# Tracing substitutions in a minibinder against an LprI-like domain

The target was a lysozyme inhibitor LprI-like N-terminal domain-containing protein from Alphaproteobacteria, possibly just one domain of it. The site was a largely helical surface bordered by loops.

Target sequence: MGRAMNWSVILMLCGCVLLQDAPASGEDVWDVDCNNAQTQADMNQCAAEDYRKADAAMNAQWAETRAAMLAWDKATPPSDGNGAAKRLLASQRAWLAYRDAACDVEGYSVEGGSMQPLVISSCLAELTRRRTEELKSLVGLF

Starting 91-residue minibinder: DELTEDEDREIARRLGREFLKRLSPDDLRYISEARALAIFARLYRFLVHQAKEAARAAGLSSVSPEAREQVRQQATQFKRRGIRDYNRKRQ

Here is the predicted structure of the unmutated complex.
């Protein structure tokens, strides 16, 4: 089953969570061993999968962190309607814009090269994992 | 127990500088040292993360020294081939 890697590239370039993320007789074509990837295409696929996993983990943590801040706002209503949850959302939107722009800059250093998707996806994954830890830490404050 | 992301960034830069020392002037004909270093360091950090995920899936607390050496060798070999292929296309 030829999993076209285009969705991985689209995900990286867009920075949106639009896209997605196995066979019966898939014995030789798409079982990439990411601990022993040998081609640039396999490395790029593994980096895209790494980013998808990091993004999913961030979204799971986001739900937990947002729920904690909504509960705080309910227990301690903000005087002007702008509490912890609204501030968290603003911070997340700013961070997403930063993440996408920063990784686009790094990817530009290898523009036109076959390694560009790996550079972008690995950058996105690394920043996203760091953000997940930041979101996790916020739960402890509220 | 497991090395932090910041520690691996520092290791990646050190290994990248060691990698650069083994390149010939011909290897650097079409790519700057700074760019070659940055790409090597990114590749190494990506591969180390894959090794960390494999170690965690196997129930280990950290990546073994043997696995880290394998990552270093893989990064070095893959990037050396990539530079030679890049240079070939620009001739």
């Amino acid at each position: 089953m030829g999993r076209a890697m285009n969705w991985s590239v689209i995900l990286m370039l867009c920075g949106c969570v639009l896209l997605q993320d196995a066979p019966a007789s898939g014995e030789d074509v798409w079982d990439v061993d990411c601990n022993n990837a040998q081609t640039q295409a396999d490395m790029n696929q593994c980096a895209a999968e790494d980013y998808r996993k990091a993004d999913a983990a961030m979204n799971a943590q986001w739900a937990e962190t947002r729920a904690a801040m909504l509960a705080w706002d309910k227990a301690t209503p903000p005087s002007d309607g702008n509490g912890a949850a609204k501030r968290l959302l603003a911070s997340q939107r700013a961070w997403l814009a930063y993440r996408d722009a920063a990784c686009d800059v790094e990817g530009y250093s290898v523009e036109g090269g076959s390694m560009q998707p790996l550079v972008i996806s690995s950058c996105l994954a690394e920043l996203t994992r760091r953000r997940t830890e930041e979101l996790k830490s916020l739960v402890g404050l509220f | 127990d497991e090395l932090t992301e910041d520690e691996d960034r520092e290791i990646a830069r050190r290994l990248g500088r060691e990698f650069l020392k083994r390149l010939s002037p011909d290897d650097l004909r079409y790519i700057s040292e700074a760019r070659a270093l940055a790409i090597f360091a990114r590749l190494y950090r990506f591969l180390v993360h894959q090794a960390k995920e494999a170690a965690r899936a196997a129930g280990l607390s950290s990546v073994s020294p043997e696995a880290r050496e394998q990552v270093r060798q893989q990064a070095t070999q893959f990037k050396r081939r990539g530079i030679r292929d890049y240079n070939r296309k620009r001739q």

The target's helices presented a nonpolar patch (Met43, Val110, Met115, Leu118, Val119) beside charged residues (Asp50, Glu106, Glu126, Arg129, Arg130). The binder met them mainly with helix 2, flanked by helices 1 and 3.

All structures and outcomes here were computer predictions, and none came from the bench. Each mutant was built on and compared with the reference, meaning the best design up to that point.

## 1. H49Y/E53W

With H49Y/E53W in place, the target was predicted to be engaged far worse than by the starting reference. In binder helix 2, His49 had hydrogen-bonded to target Asp50 and Arg129, and Glu53 had formed a salt bridge with target Lys53. Tyr49 merely rested against the histidine's partners, while Trp53 grazed the lysine. Losing polar pairings probably hurt, though the blame could not be divided.

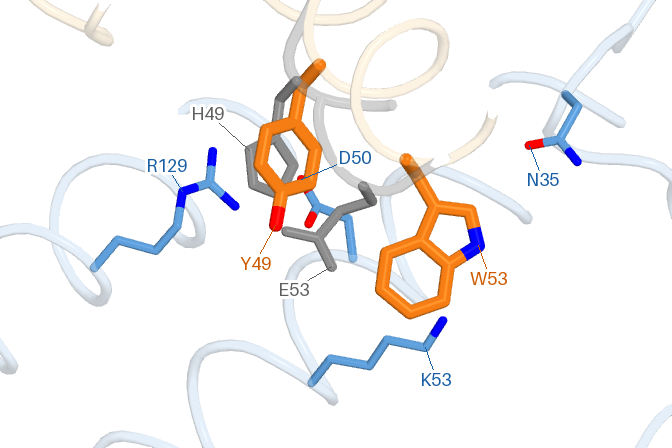
H49Y/E53W near target Asn35, Asp50, Lys53 and Arg129, with old side chains gray, new ones orange and target residues blue. Dashes in these pictures mark polar contacts in a single prediction; a bond that most other predictions lack is treated as absent in the text.

## 2. A41V

In the A41V mutant, the binder's modelled hold on the target was weaker. Neither side chain at this helix 2 position kept steady contact with the target. Neighbouring binder Arg42 lost a hydrogen bond to target Ser122, and binder Arg45 approached the like-charged target Arg130. Despite new contacts elsewhere, the bulkier valine may have nudged the helix unfavorably.

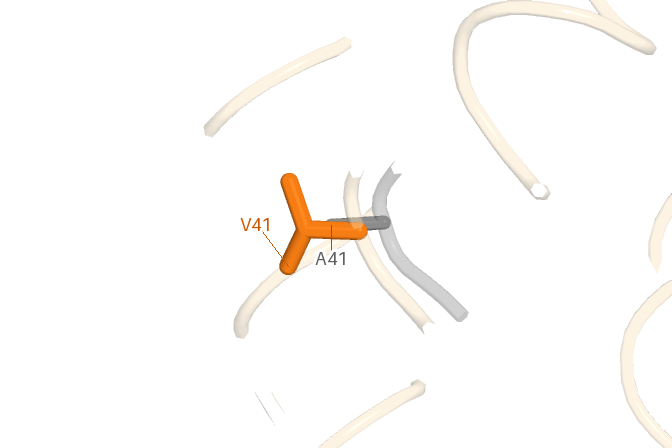
A41V, with no target residue close enough to draw.

## 3. E5R

The predicted affinity conferred by E5R trailed that of the reference. Binder Glu5, in helix 1, had sat near the like-charged target Glu126, but arginine only brushed target Arg130 and Glu133, forming no salt bridge. Positive charge near Arg130 may have been unwelcome. Binder Gln74 also lost its hydrogen bond to the target's Ala37 backbone.

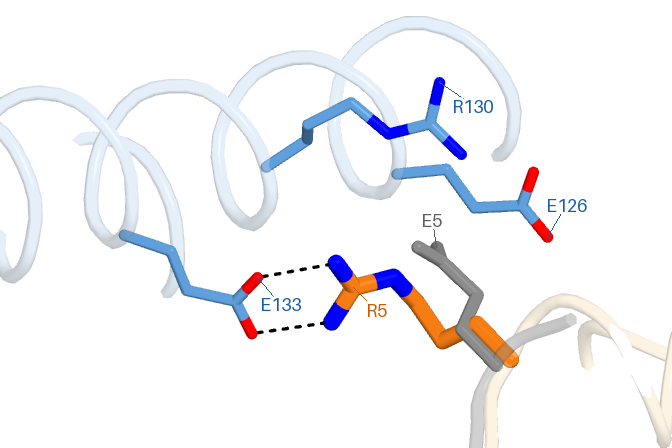
E5R with target Glu126, Arg130 and Glu133.

## 4. L3P/Q74K

With L3P/Q74K, the binder was expected to bind more avidly, and this became the reference. Binder position 3, in a loop, made no lasting target contact either way. In helix 3, Lys74 hydrogen-bonded to the target's Ala37 backbone as Gln74 had. Binder Leu43 gained contact with target Leu118, while binder Ile39 lost target Met115. This mutant alone could not credit either substitution.

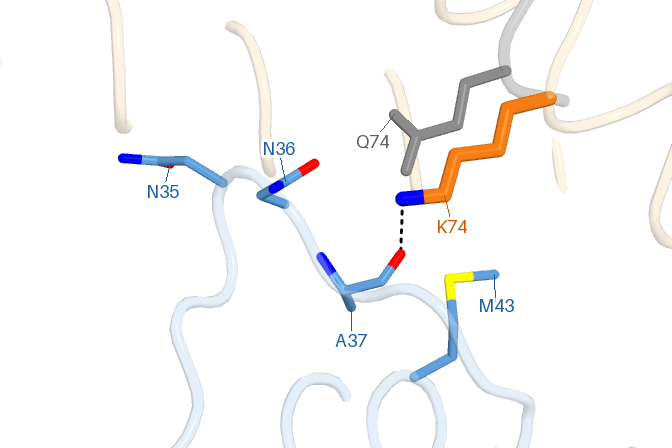
Q74K with target Asn35, Asn36, Ala37 and Met43.

## 5. H49R/F78R

With H49R/F78R installed, the design was predicted to be a far inferior binder. Binder His49 had bonded to target Asp50 and Arg129, and Phe78 in helix 3 had covered target Thr39, Gln40 and Met43. The mutant could not be placed reliably on the target, so its contacts were unknown. Charge repulsion from Arg129 and loss of aromatic packing were both plausible causes.

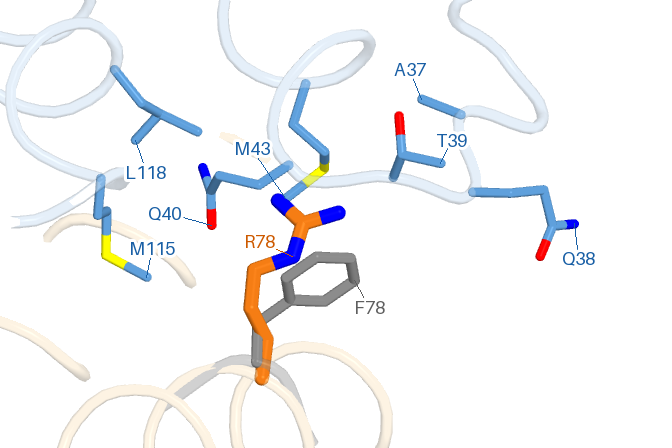
F78R laid onto the earlier design's pose, with target residues including Thr39, Gln40 and Met43.

## 6. I39V

Under I39V, computed affinity went up, and the mutant took over as the reference. Binder Val39, in helix 2, leaned on target Val110 just as isoleucine had, while binder Phe78 lost contact with target Gln40. The contacts did not explain the gain, although a side chain one carbon smaller may have fitted more comfortably.

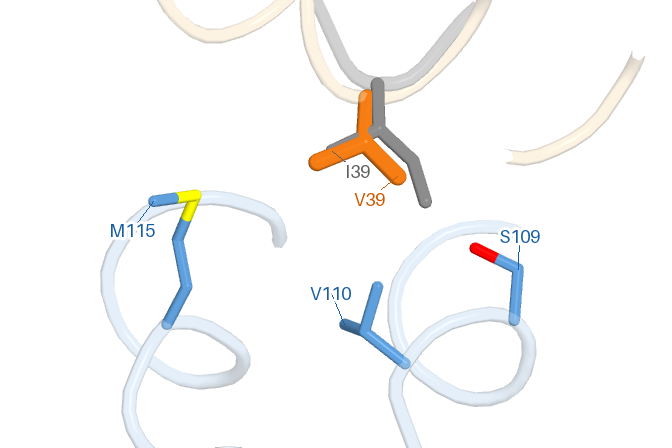
I39V with target Ser109, Val110 and Met115.

## 7. K74Q

With K74Q in place, the target was predicted to be engaged worse than by the reference. Restoring glutamine cost the hydrogen bond to the target's Ala37 backbone, leaving only glancing contact with target Ala37 and Met43. This isolated a benefit of Lys74 in this background, perhaps because its longer, flexible chain reached the backbone more readily.

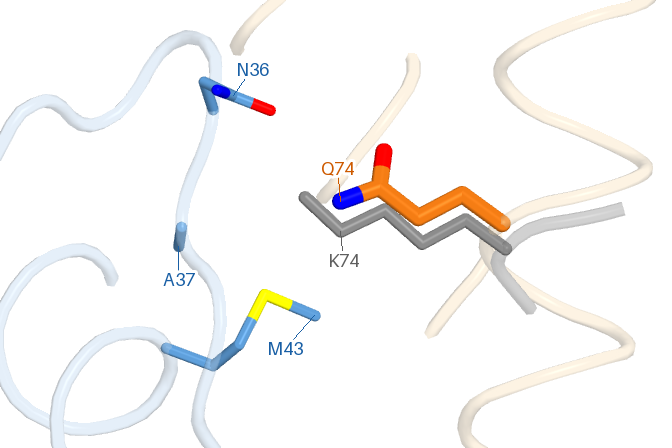
K74Q with target Asn36, Ala37 and Met43.

## 8. L47Y/Q50E

In the L47Y/Q50E mutant, the predicted hold on the target was much weaker. In binder helix 2, Tyr47 kept leucine's contact with target Met43. Gln50 had only skimmed the target, whereas Glu50 put a negative charge beside target Asp50. Binder Phe78 also came away from target Thr39 and Met43. Repulsion, added bulk or both could have been responsible.

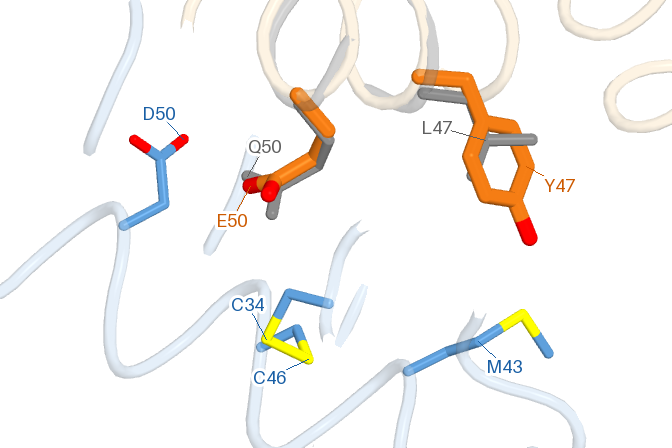
L47Y/Q50E with target Cys34, Met43, Cys46 and Asp50.

## 9. F46Y

The modelled affinity conferred by F46Y fell short of the reference's. Binder Phe46, in helix 2, had nestled against target Cys46, Ala47, Leu118 and Ser122. Tyrosine added a hydrogen bond to the Ala47 backbone but lost Cys46. The new bond apparently did not repay the cost of fitting a hydroxyl into this mostly nonpolar spot.

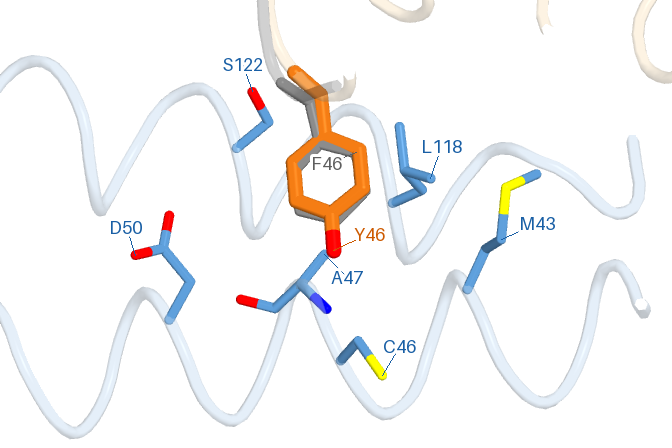
F46Y with target Met43, Cys46, Ala47, Asp50, Leu118 and Ser122.

## 10. K79M

With K79M, the binder was expected to bind more avidly, making this the new reference. Binder Lys79, in helix 3, had lacked a steady partner, whereas methionine settled against target Met115, plausibly extending the hydrophobic interface. Binder Val39 also reached Met115, binder Tyr86 met target Val110, and binder Arg90 hydrogen-bonded to the target's Glu111 backbone. Binder Arg35 gave up its bond to the target's Ser109 backbone.

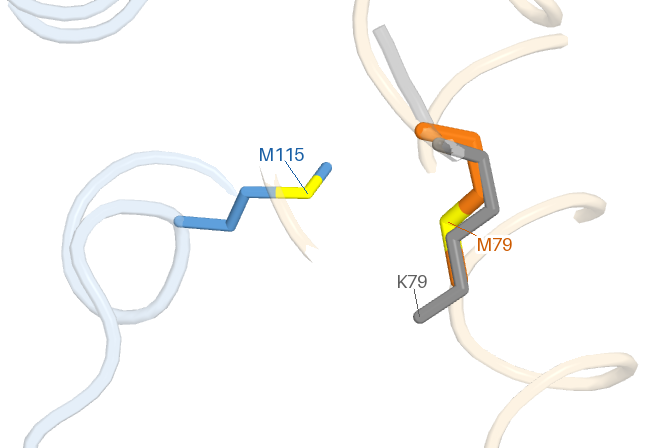
K79M with target Met115.

## 11. R42I

With R42I installed, the design was predicted to be a markedly poorer binder. Binder Arg42, in helix 2, had formed salt bridges with target Glu106 and Glu126, hydrogen-bonded to the target's Ser122 backbone, and lain along target Val119, Ser122 and Cys123. Isoleucine kept only Val119, and binder Met79 slipped off target Met115. The position seemed to need both arginine's reach and its charge.

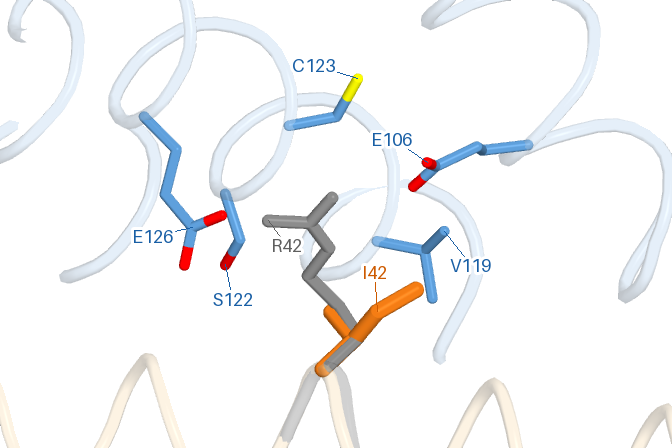
R42I with target Glu106, Val119, Ser122, Cys123 and Glu126.

## 12. R45E

Under R45E, computed affinity dropped steeply. One helical turn from binder Arg42, the salt bridge from Arg45 to target Glu126 became a meeting of like charges. Arg42 and binder Phe46 also lost interactions with target Ser122, suggesting that the repulsion unsettled neighbouring residues.

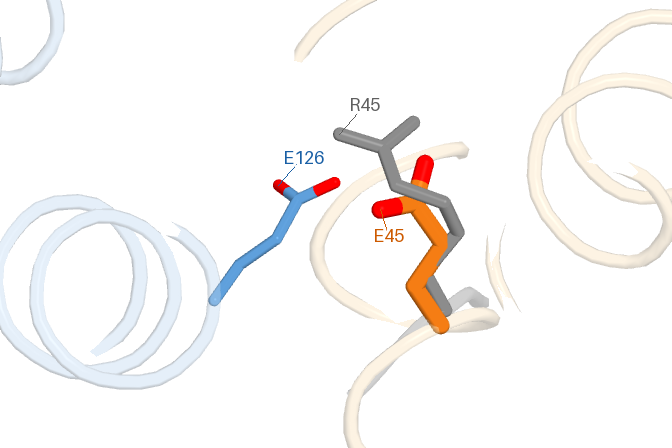
R45E with target Glu126.

## 13. A54S

With A54S in place, the target was predicted to be engaged about as well as by the reference, which was kept. Both side chains at this helix 2 position only grazed target Asn35, so the added hydroxyl probably had little to gain or disturb.

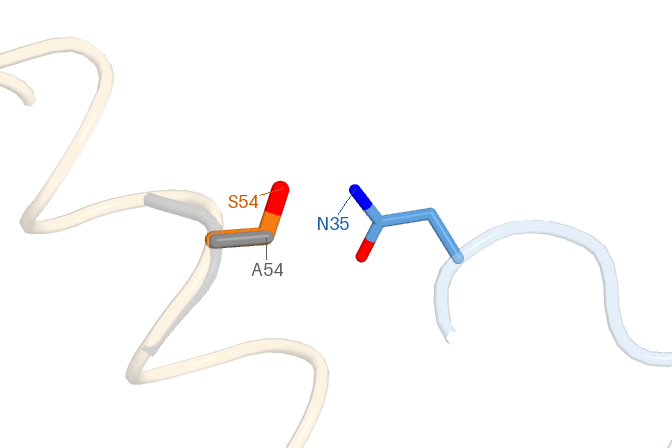
A54S with target Asn35.

## 14. E5D

In the E5D mutant, the modelled hold was essentially unchanged, and Glu5 stayed. By now binder Glu5 formed a salt bridge with target Arg130 while still lying near target Glu126. The shorter aspartate engaged neither, so the lost attraction and relieved repulsion may have cancelled.

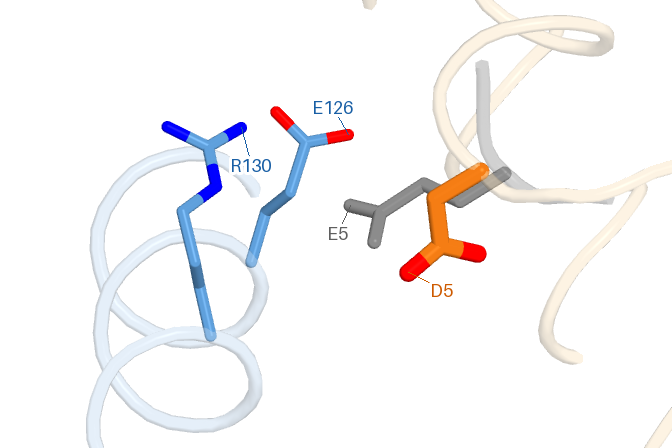
E5D with target Glu126 and Arg130.

## 15. K74I/F78H

The predicted affinity conferred by K74I/F78H lagged behind that of the reference. Isoleucine's side chain could not reproduce the hydrogen bond from binder Lys74 to target Ala37. The smaller, more polar His78 kept target Thr39 and Met43 but lost target Gln38, whose backbone bond to binder Arg81 also disappeared. Together, the substitutions seemed to loosen helix 3 from this target loop.

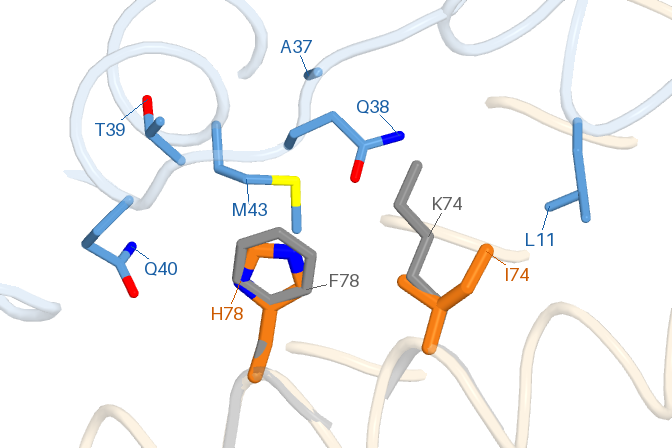
K74I/F78H with the old binder laid onto the new pose, showing target residues including Ala37, Gln38, Thr39 and Met43.

## 16. L43W

With L43W, the binder was expected to bind much as before, and the substitution was not carried forward. In binder helix 2, tryptophan kept leucine's contacts with target Met115 and Leu118 and added target Gln40 and Met43. Binder Lys74 gained contact with Met43 as binder Phe46 lost it, so the large ring may mostly have redistributed the packing.

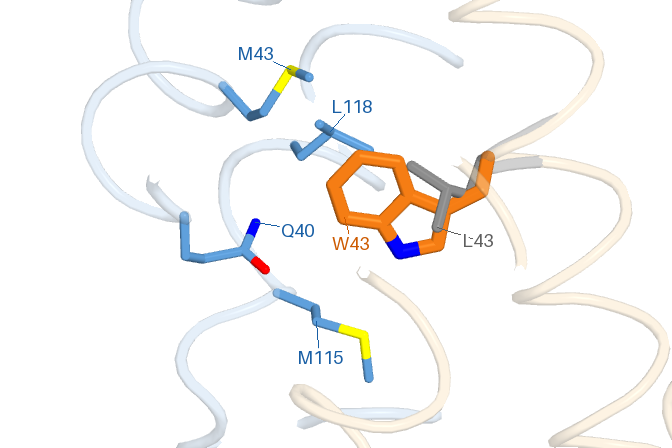
L43W with target Gln40, Met43, Met115 and Leu118.

## 17. L47F/Y86F

With L47F/Y86F installed, the design was predicted to be an inferior binder. Binder Phe47 still touched target Met43. In helix 3, Tyr86 had rested on target Val110, whereas Phe86 only skimmed target Ser109. Binder Val39 and Met79 both lost target Met115. Thinner hydrophobic packing was a likely cause, though neither substitution was tested alone.

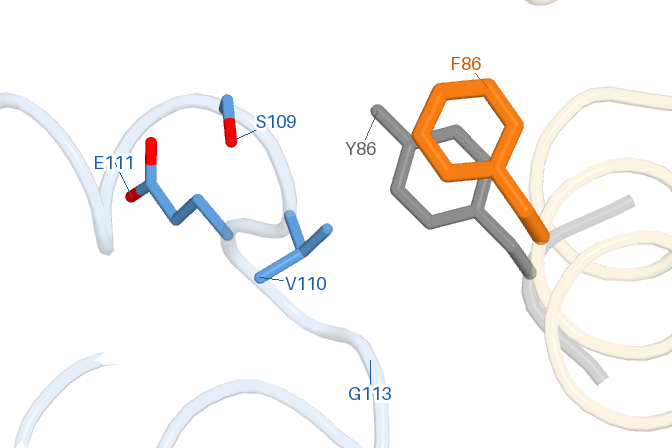
Y86F with target Ser109, Val110, Glu111 and Gly113.

## What the target wanted

The best design was mutant 10, carrying L3P/I39V/Q74K/K79M. It was predicted to bind far better than the starting design, with a confidently modelled interface.

Final sequence: DEPTEDEDREIARRLGREFLKRLSPDDLRYISEARALAVFARLYRFLVHQAKEAARAAGLSSVSPEAREQVRQKATQFMRRGIRDYNRKRQ

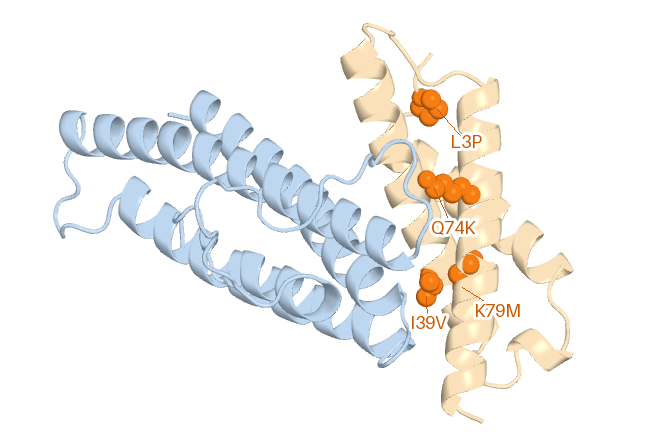
The final complex, with the target pale blue, the binder pale orange and side chains that differ from the start as orange spheres.

The predictions favored arginines at binder positions 42 and 45, facing the target's acidic Glu106/Glu126 patch. They also favored nonpolar cover over target Met43, Met115 and Leu118, with phenylalanine at binder position 46, valine at 39, methionine at 79, and leucine or tryptophan at 43. Lysine at binder position 74 suited the target's Ala37 backbone. Binder His49, Leu47, Phe78 and Tyr86 looked worth keeping, though they were changed only in double mutants.

The predictions argued against removing the charge at binder position 42 or reversing it at 45, and against tyrosine at 46, valine at 41 or arginine at 5. An acid beside target Asp50 was also suspect. Small changes at the rim, such as A54S and E5D, made little predicted difference.